A minibinder against a Bacteroidia O-methyltransferase

Our starting design was a 66-residue minibinder with three helices: DYLDGSFTDYERRDFERRLEYIRDNSEDPDEFEERKRRLIERSYDRKKNGEPNFFDDEAVREFLSR

Its target was an O-methyltransferase from Bacteroidia, possibly a single domain of it: MTPELEEYILTHIDKEDELLASLDRNTHLYHLRPRMVSGHLQGRILKMFCRMIRPHRILELGTFTGYSALCLAEGLTEGGEVHTIEIDDEIEDFTRSYFDKSPLRDRIKLIIGDASDIIPALTDTYDIVFIDANKRDYLKYYELVLPKVRPEGFILADNTLWDGKVVTDPNSRDAQTIGIERFNDFVATDNRVEKIILPLRDGLTILWKKP

The two are predicted to dock like this:
């Protein structure tokens, strides 16, 4: 997508609020490494999926700065919660400081730890699961979360085109690329879900869990 | 081996998973070594102070069950 077309889009959709804009700016200023091509666009997309799905419980793997968690929380039904898991305890204080500034702070529960240990302990059934954690582990995370998704619920997986490496580096020895390829190959033939990849940004896979 | 014998098998596995994450998500070797040094330090500090490990399963389940 050209820079001109991206700018056109950004000026014709709803704005992110000031807290989200501040979070994005401060991530850059403090040398945190955001990998988002456009936080504004991705955030409004996530919120819009929530408007369509009307989730009461959302699970996120990979909190990072908390930008997407806040966006998902914007679209919760009344009384709903986002449960978000992050292994990197060094970013915890930054992320909690932004959650604490939000009117949505009581709708987001941040769990610091290894998602492989935490997911089995979860007792909720989720309407949406958003996978945006370490790419090497995408297939493992998919297998762990699928039982936690309600029938007809959704799994969203970010970065599934992985800067095009899925086609330009198909025999990579890079663990992150291998992880995405394994995930993509597995879900393509998994009859428990319907699947599509949106060719937006770095790819967003959408899976609908069959009843 | 960065952790002495006072650490449980769970704590060691958890440390190794965190180290793998740091390796995957560091931009260069200097960043990796600095993050590793801090991870080791935090692991020993928590052990010395009797604090839960970073990833206490029981605390997580209790938190989400309320």

The binder sat on a highly charged surface. Along its first helix, Arg17 and Arg18 paired with the target's Asp114 and Asp89, Tyr21 lay against target Ile87, and Glu20 and Asp24 shared target Arg136. From the second helix, Arg35, Arg38 and Arg42 reached the target's acidic run of Asp88, Asp89 and Glu90. On the third, Leu64 rested on the target's strands at His83, Lys109 and Ile111.

Every structure and effect here was computed, and none was confirmed by experiment. Each step was built on the current lead, the best design up to that point, and judged against it.

1. We begin with aspartate 24 to glutamate and glutamate 27 to aspartate. Asp24 had touched the target's Asn134, Arg136 and Gln176, and Glu27 the target's Arg33 and Arg35. The pair was predicted to reduce affinity. Glu24 kept only the Arg136 salt bridge, Asp27 scarcely reached Arg33, and binder Glu20 lost Arg136. Both charges were conserved, so side-chain length probably mattered.

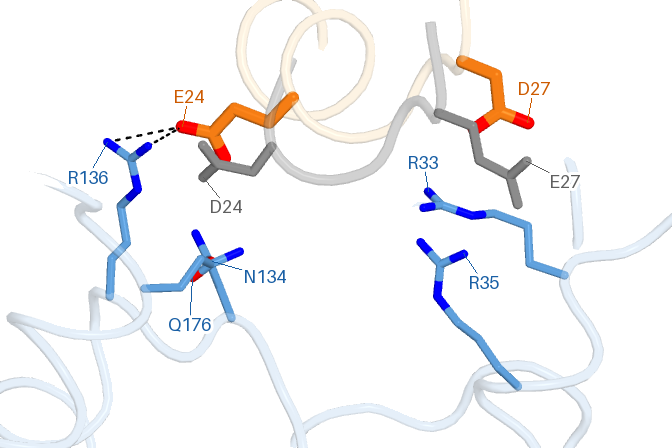
Aspartate 24 to glutamate and glutamate 27 to aspartate, with old side chains gray, new ones orange, and target Arg33, Arg35, Asn134, Arg136 and Gln176 blue. Dashes in these pictures mark polar contacts in a single prediction; the text follows the consensus of the predictions, so the two can differ.

2. Next came glutamate 20 to tyrosine and aspartate 24 to lysine, at the acids paired with target Arg136. The computed verdict was strongly destabilizing for binding. The binder adopted a different pose, with Tyr20 finding no lasting partner and Lys24 pairing with target Asp114. Removing both acids and adding a positive charge plausibly drove it away from Arg136.

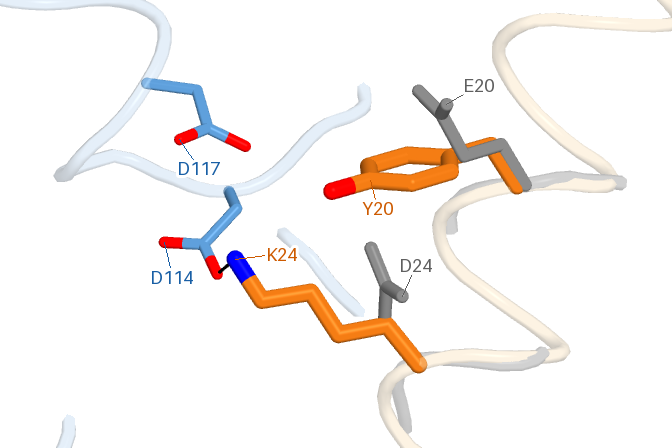
Glutamate 20 to tyrosine and aspartate 24 to lysine near target Asp114 and Asp117, with the old binder laid onto the new pose.

3. This step changed phenylalanine 55 to serine, in a binder loop where the ring grazed target Ile112 and Gly113. In the model, the binder appeared about as good as before. Ser55 only brushed target Asp117, and the ring had apparently contributed little in this setting.

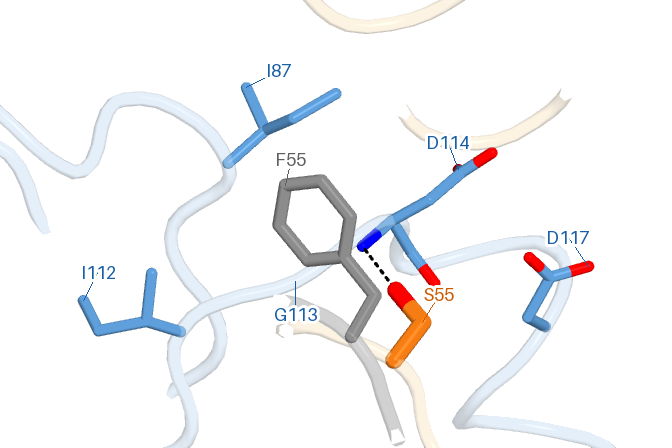
Phenylalanine 55 to serine, with target Ile112, Gly113 and Asp117.

4. Aspartate 24 to glutamine came with arginine 38 to lysine. Asp24 had engaged target Asn134, Arg136 and Gln176, while Arg38 paired with target Glu90. Predicted affinity fell sharply. Gln24 merely leaned on Arg136, Lys38 had no stable contact, and binder Glu20 lost Arg136 too. Salt bridges vanished on both helices, so either edit could have contributed.

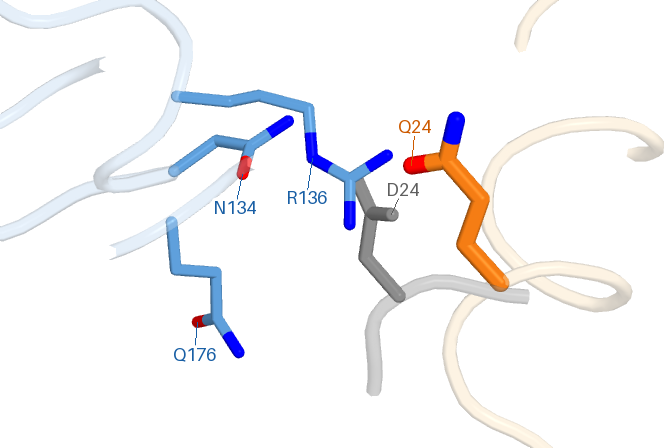
Aspartate 24 to glutamine, with target Asn134, Arg136 and Gln176.

5. Glutamate 27 to glycine removed a loop side chain that lay against target Arg33 and paired with target Arg35. The prediction was neutral for binding. Gly27 hardly touched Arg33, so those contacts seemed dispensable. That pointed to position 24 as the likelier cause in step 1.

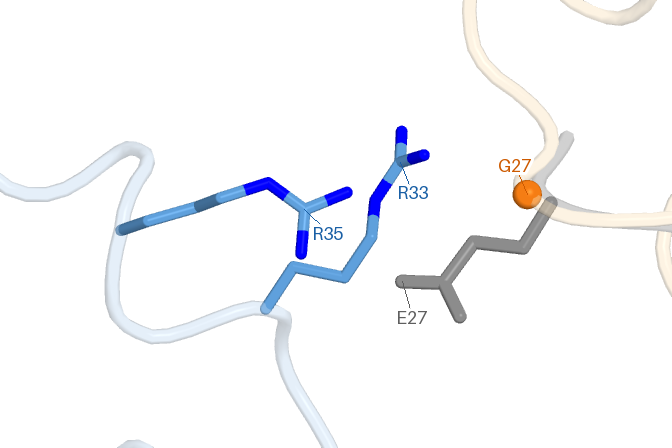
Glutamate 27 to glycine, with target Arg33 and Arg35.

6. Here the edits were arginine 35 to tyrosine and phenylalanine 63 to glutamine. The binder's Arg35 had bridged target Asp88 and Glu90, and Phe63 had skimmed target Lys109. The modelled binder came out far worse at binding. Tyr35 lay against Glu90 without salt bridges, while Gln63 met target Ile111 and hydrogen-bonded to the backbone of Ile112. Losing the arginine probably outweighed these contacts and new salt bridges elsewhere, though neither edit was tested alone.

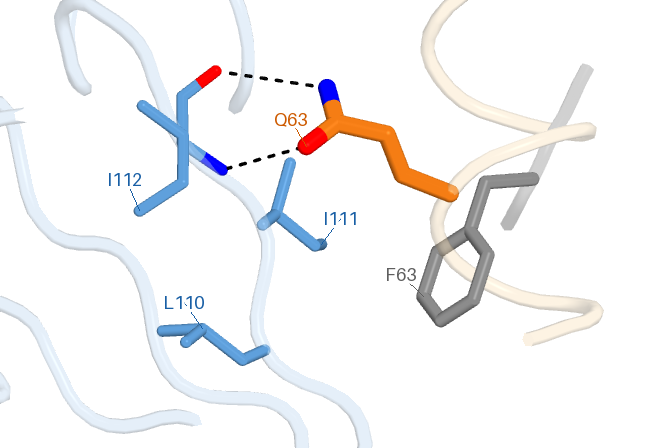
Phenylalanine 63 to glutamine near target Leu110, Ile111 and Ile112, with the old binder laid onto the new pose.

7. Aspartate 24 to asparagine kept the shape, but not the charge, of the residue touching target Asn134, Arg136 and Gln176. The edit was predicted to lower affinity. Asn24 still rested on Arg136, but the salt bridge and the Asn134 hydrogen bond disappeared, as did binder Glu20's hold on Arg136. The negative charge seemed to organize this whole cluster.

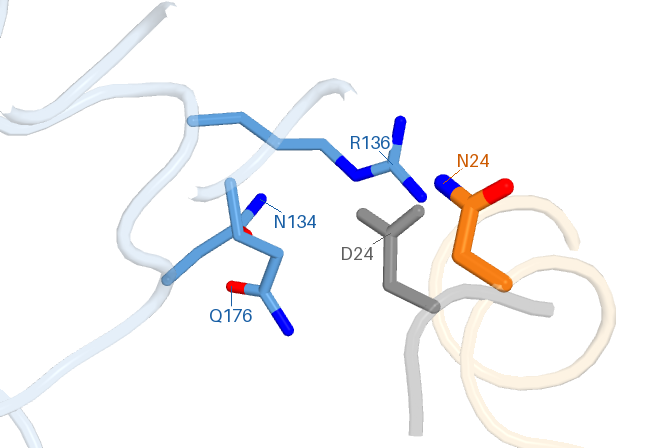
Aspartate 24 to asparagine, with target Asn134, Arg136 and Gln176.

8. Phenylalanine 63 to tyrosine added a hydroxyl to the ring that skimmed target Lys109. The computed verdict was stabilizing for binding, and this became the current lead. Tyr63 packed against target Lys109 and Ile111 and hydrogen-bonded to the backbone of Leu110, while binder Phe55 settled onto target Asp117. The hydroxyl probably anchored the ring against the strand.

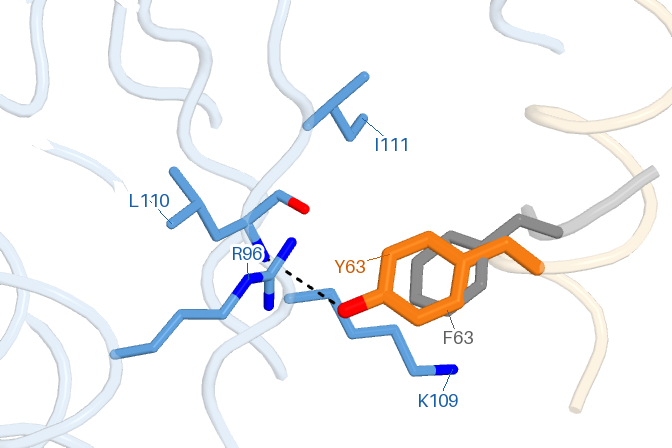
Phenylalanine 63 to tyrosine, with target Arg96, Lys109, Leu110 and Ile111.

9. With Tyr63 in place, aspartate 24 to glutamine returned alone, again at the contact with target Asn134, Arg136 and Gln176. In the model, it left the binder worse at binding. Gln24 retained only packing against Arg136, and contacts shifted elsewhere. As with asparagine, the missing charge was the likely cause. The larger drop in step 4 suggested that Lys38 had carried its own cost.

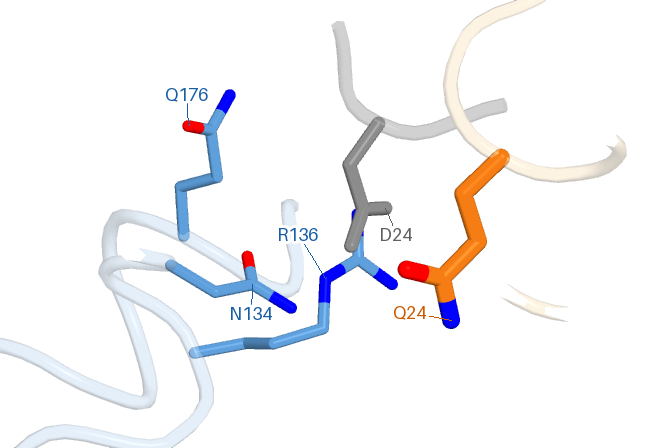
Aspartate 24 to glutamine, with target Asn134, Arg136 and Gln176.

10. Phenylalanine 55 to valine replaced a ring that by now lay against target Asp117, Ile118 and Ala121. Predicted affinity rose, and Val55 joined Tyr63 in the current lead. The valine nestled against target Gly113 and Ile118. A compact nonpolar group may have fitted more easily here once Tyr63 was present.

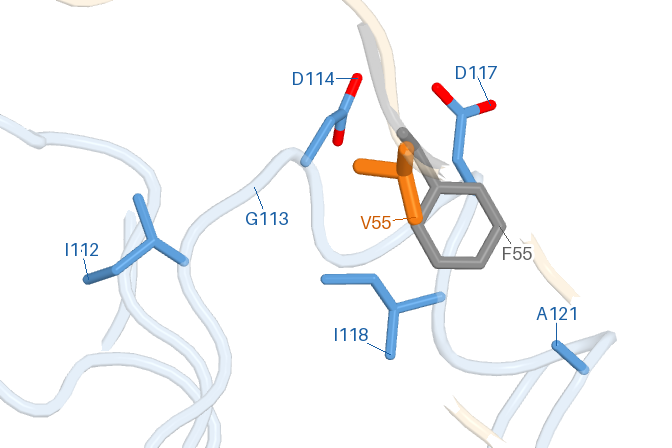
Phenylalanine 55 to valine, with target Gly113, Asp117, Ile118 and Ala121.

11. Tyrosine 21 to glutamine was paired with glutamate 27 to aspartate. Tyr21 had covered target Ile87, Asp88 and Asn134, and Glu27 had touched target Arg33. The pair was computed to destabilize binding. Gln21 kept only Ile87, Asp27 grazed Arg33, and binder Asn25 lost its hydrogen bond to Asn134. Since position 27 had tolerated glycine, the lost ring was the likelier cause.

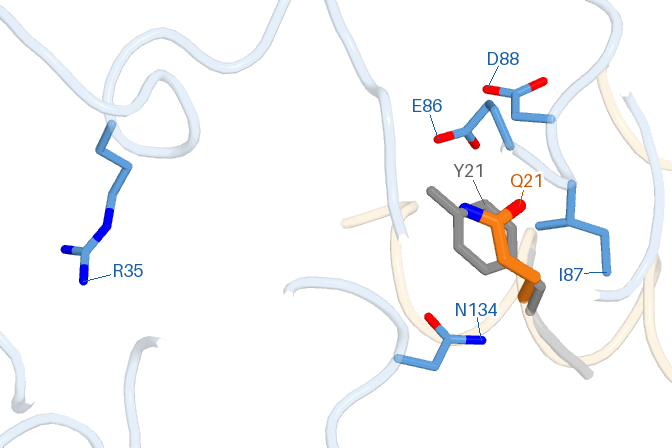
Tyrosine 21 to glutamine, with target Ile87, Asp88 and Asn134.

12. Then came serine 26 to valine and arginine 42 to lysine. Ser26 had brushed target Arg33, while Arg42 bridged target Asp89 and Glu90. The modelled binder appeared no better or worse, so the current lead stood. Val26 found no regular partner, but Lys42 kept both salt bridges, suggesting that positive charge was what counted there.

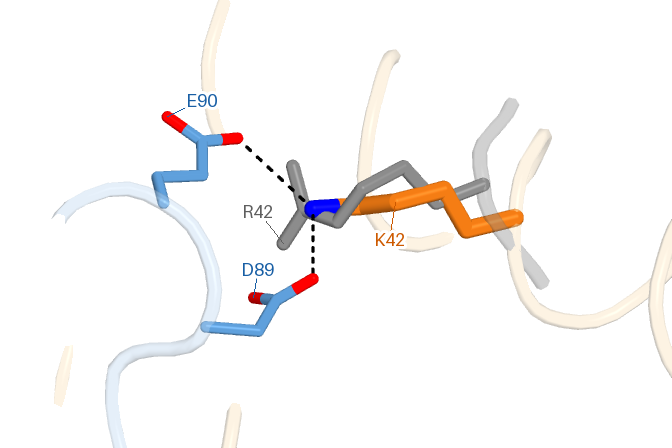
Arginine 42 to lysine, with target Asp89 and Glu90.

13. This step combined arginine 18 to lysine with valine 55 to alanine. Arg18 had rested on target Ile87 and hydrogen-bonded to its backbone, and Val55 had touched target Gly113 and Ile118. The pair was predicted to enhance affinity, and both edits entered the current lead. Lys18 formed a salt bridge with target Asp89. Ala55 only grazed target Asp117, but its neighbour Phe54 now packed against target Ile111, Ile112 and Ile118, while binder Glu20 let go of target Arg136. Alanine may have made room for Phe54, though the two edits' effects could not be separated.

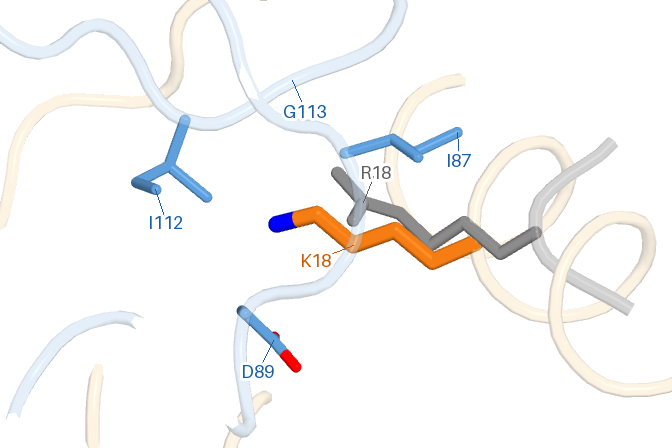
Arginine 18 to lysine, with target Ile87 and Asp89.

14. Glutamate 27 to phenylalanine came with arginine 42 to glutamate. In the current lead, Glu27 paired with target Arg33, and Arg42 with target Asp89 and Glu92. The computed verdict was severely destabilizing for binding. The binder could not be placed reliably, so no new contacts could be read. Repulsion between Glu42 and the target's acids was a plausible, but unproven, cause.

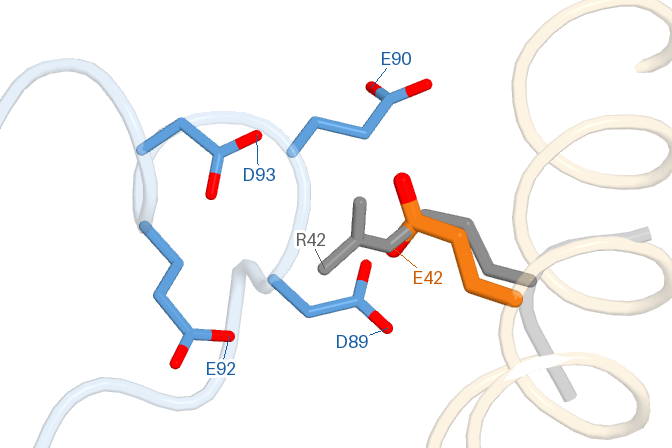
Arginine 42 to glutamate near target Asp89, Glu90, Glu92 and Asp93, with the variant laid onto the earlier design's pose.

15. Arginine 42 to phenylalanine was tried alone. Besides its salt bridges, the arginine had hydrogen-bonded to the backbone of target Asp89. In the model, binding became far worse. Again no trustworthy pose emerged. Set beside the tolerated lysine, this suggested that the acidic patch needed a positive partner at binder position 42.

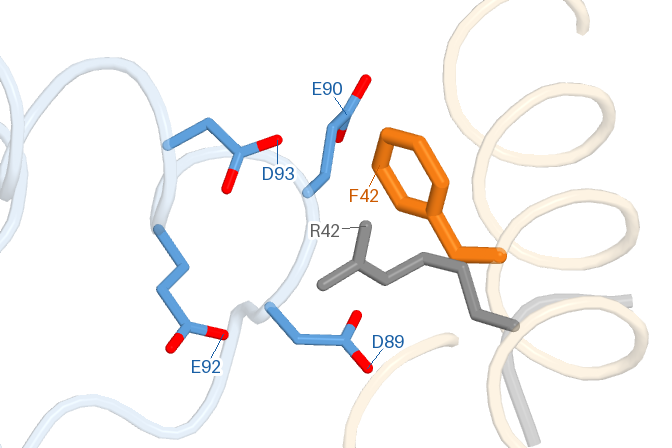
Arginine 42 to phenylalanine, with target Asp89, Glu90, Glu92 and Asp93.

16. Arginine 38 to glutamine changed a salt-bridge partner of target Glu90. Predicted affinity dropped steeply. Gln38 scarcely reached Glu90, binder Lys18 lost its salt bridge, and binder Phe54 slipped off target Ile112 and Ile118. Since lysine had also failed to hold Glu90, arginine's reach and forked tip probably mattered along with its charge.

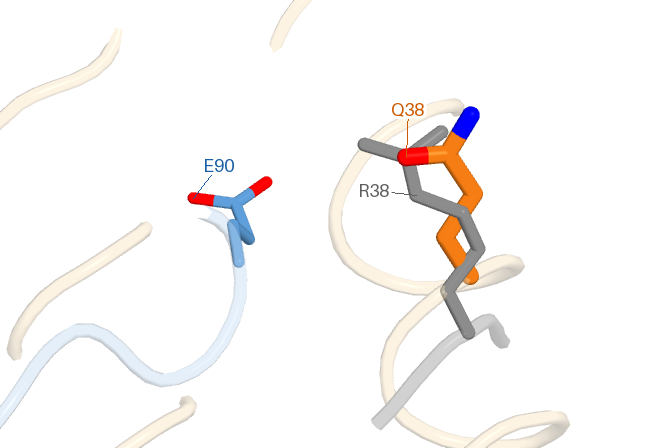
Arginine 38 to glutamine, with target Glu90.

17. Arginine 13 to asparagine was combined with arginine 61 to leucine. Arg13 had paired with target Asp117, while Arg61 lay against target Ala121 and Thr123 and hydrogen-bonded to the Ala121 backbone. The prediction was strongly destabilizing for binding. Asn13 made a hydrogen bond to Asp117, Leu61 kept only Thr123, and binder Phe54 and Val60 both lost target Ile118. One or both arginines may have held that nonpolar contact closed.

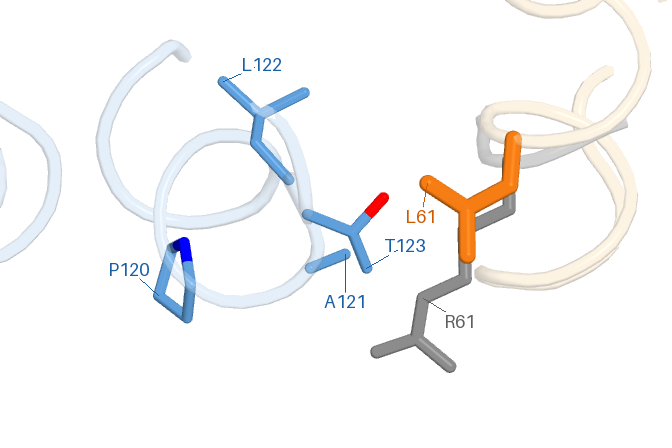
Arginine 61 to leucine, with target Pro120, Ala121, Leu122 and Thr123.

The best design overall came from step 13 and carried arginine 18 to lysine, phenylalanine 55 to alanine and phenylalanine 63 to tyrosine. It was predicted to bind far better than the start, with a confidently modelled interface. Its sequence was: DYLDGSFTDYERRDFERKLEYIRDNSEDPDEFEERKRRLIERSYDRKKNGEPNFADDEAVREYLSR

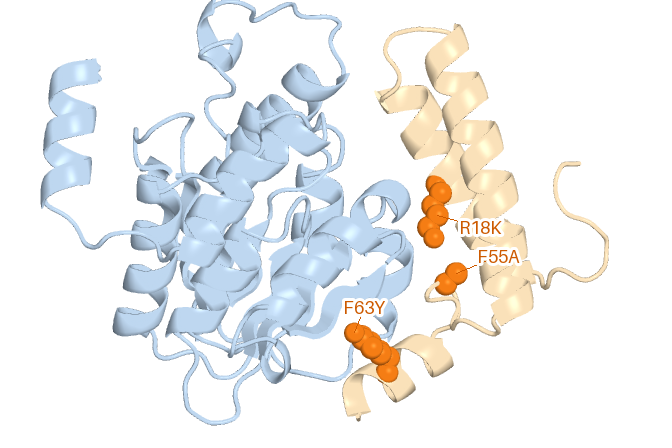
The whole final complex, with the target pale blue, the binder pale orange, and side chains that differ from the start as orange spheres.

So what did this target want? The predictions favored positive side chains facing its acids from Asp88 to Glu92. The binder did best with arginine at 38 and accepted arginine or lysine at 42, with its Lys18, Arg35 and Arg46 completing the network. Facing target Arg136, they favored a short acid, aspartate, at binder position 24. They also appeared to favor the ring of binder Tyr21 over target Ile87 and Asp88.

Along the target's strand from Lys109 to Ile112 and the helix that follows, the predictions favored nonpolar packing secured by hydrogen bonds to the backbone. Binder Tyr63 supplied both, supported by Phe54, Val60 and Leu64, with a small residue at 55 and probably help from Arg13 or Arg61. Binder loop positions 26 and 27 looked forgiving. The edits to avoid were those that removed or reversed the charge at binder positions 24, 38 and 42, and even swaps that kept the charge looked risky at 24 and 38.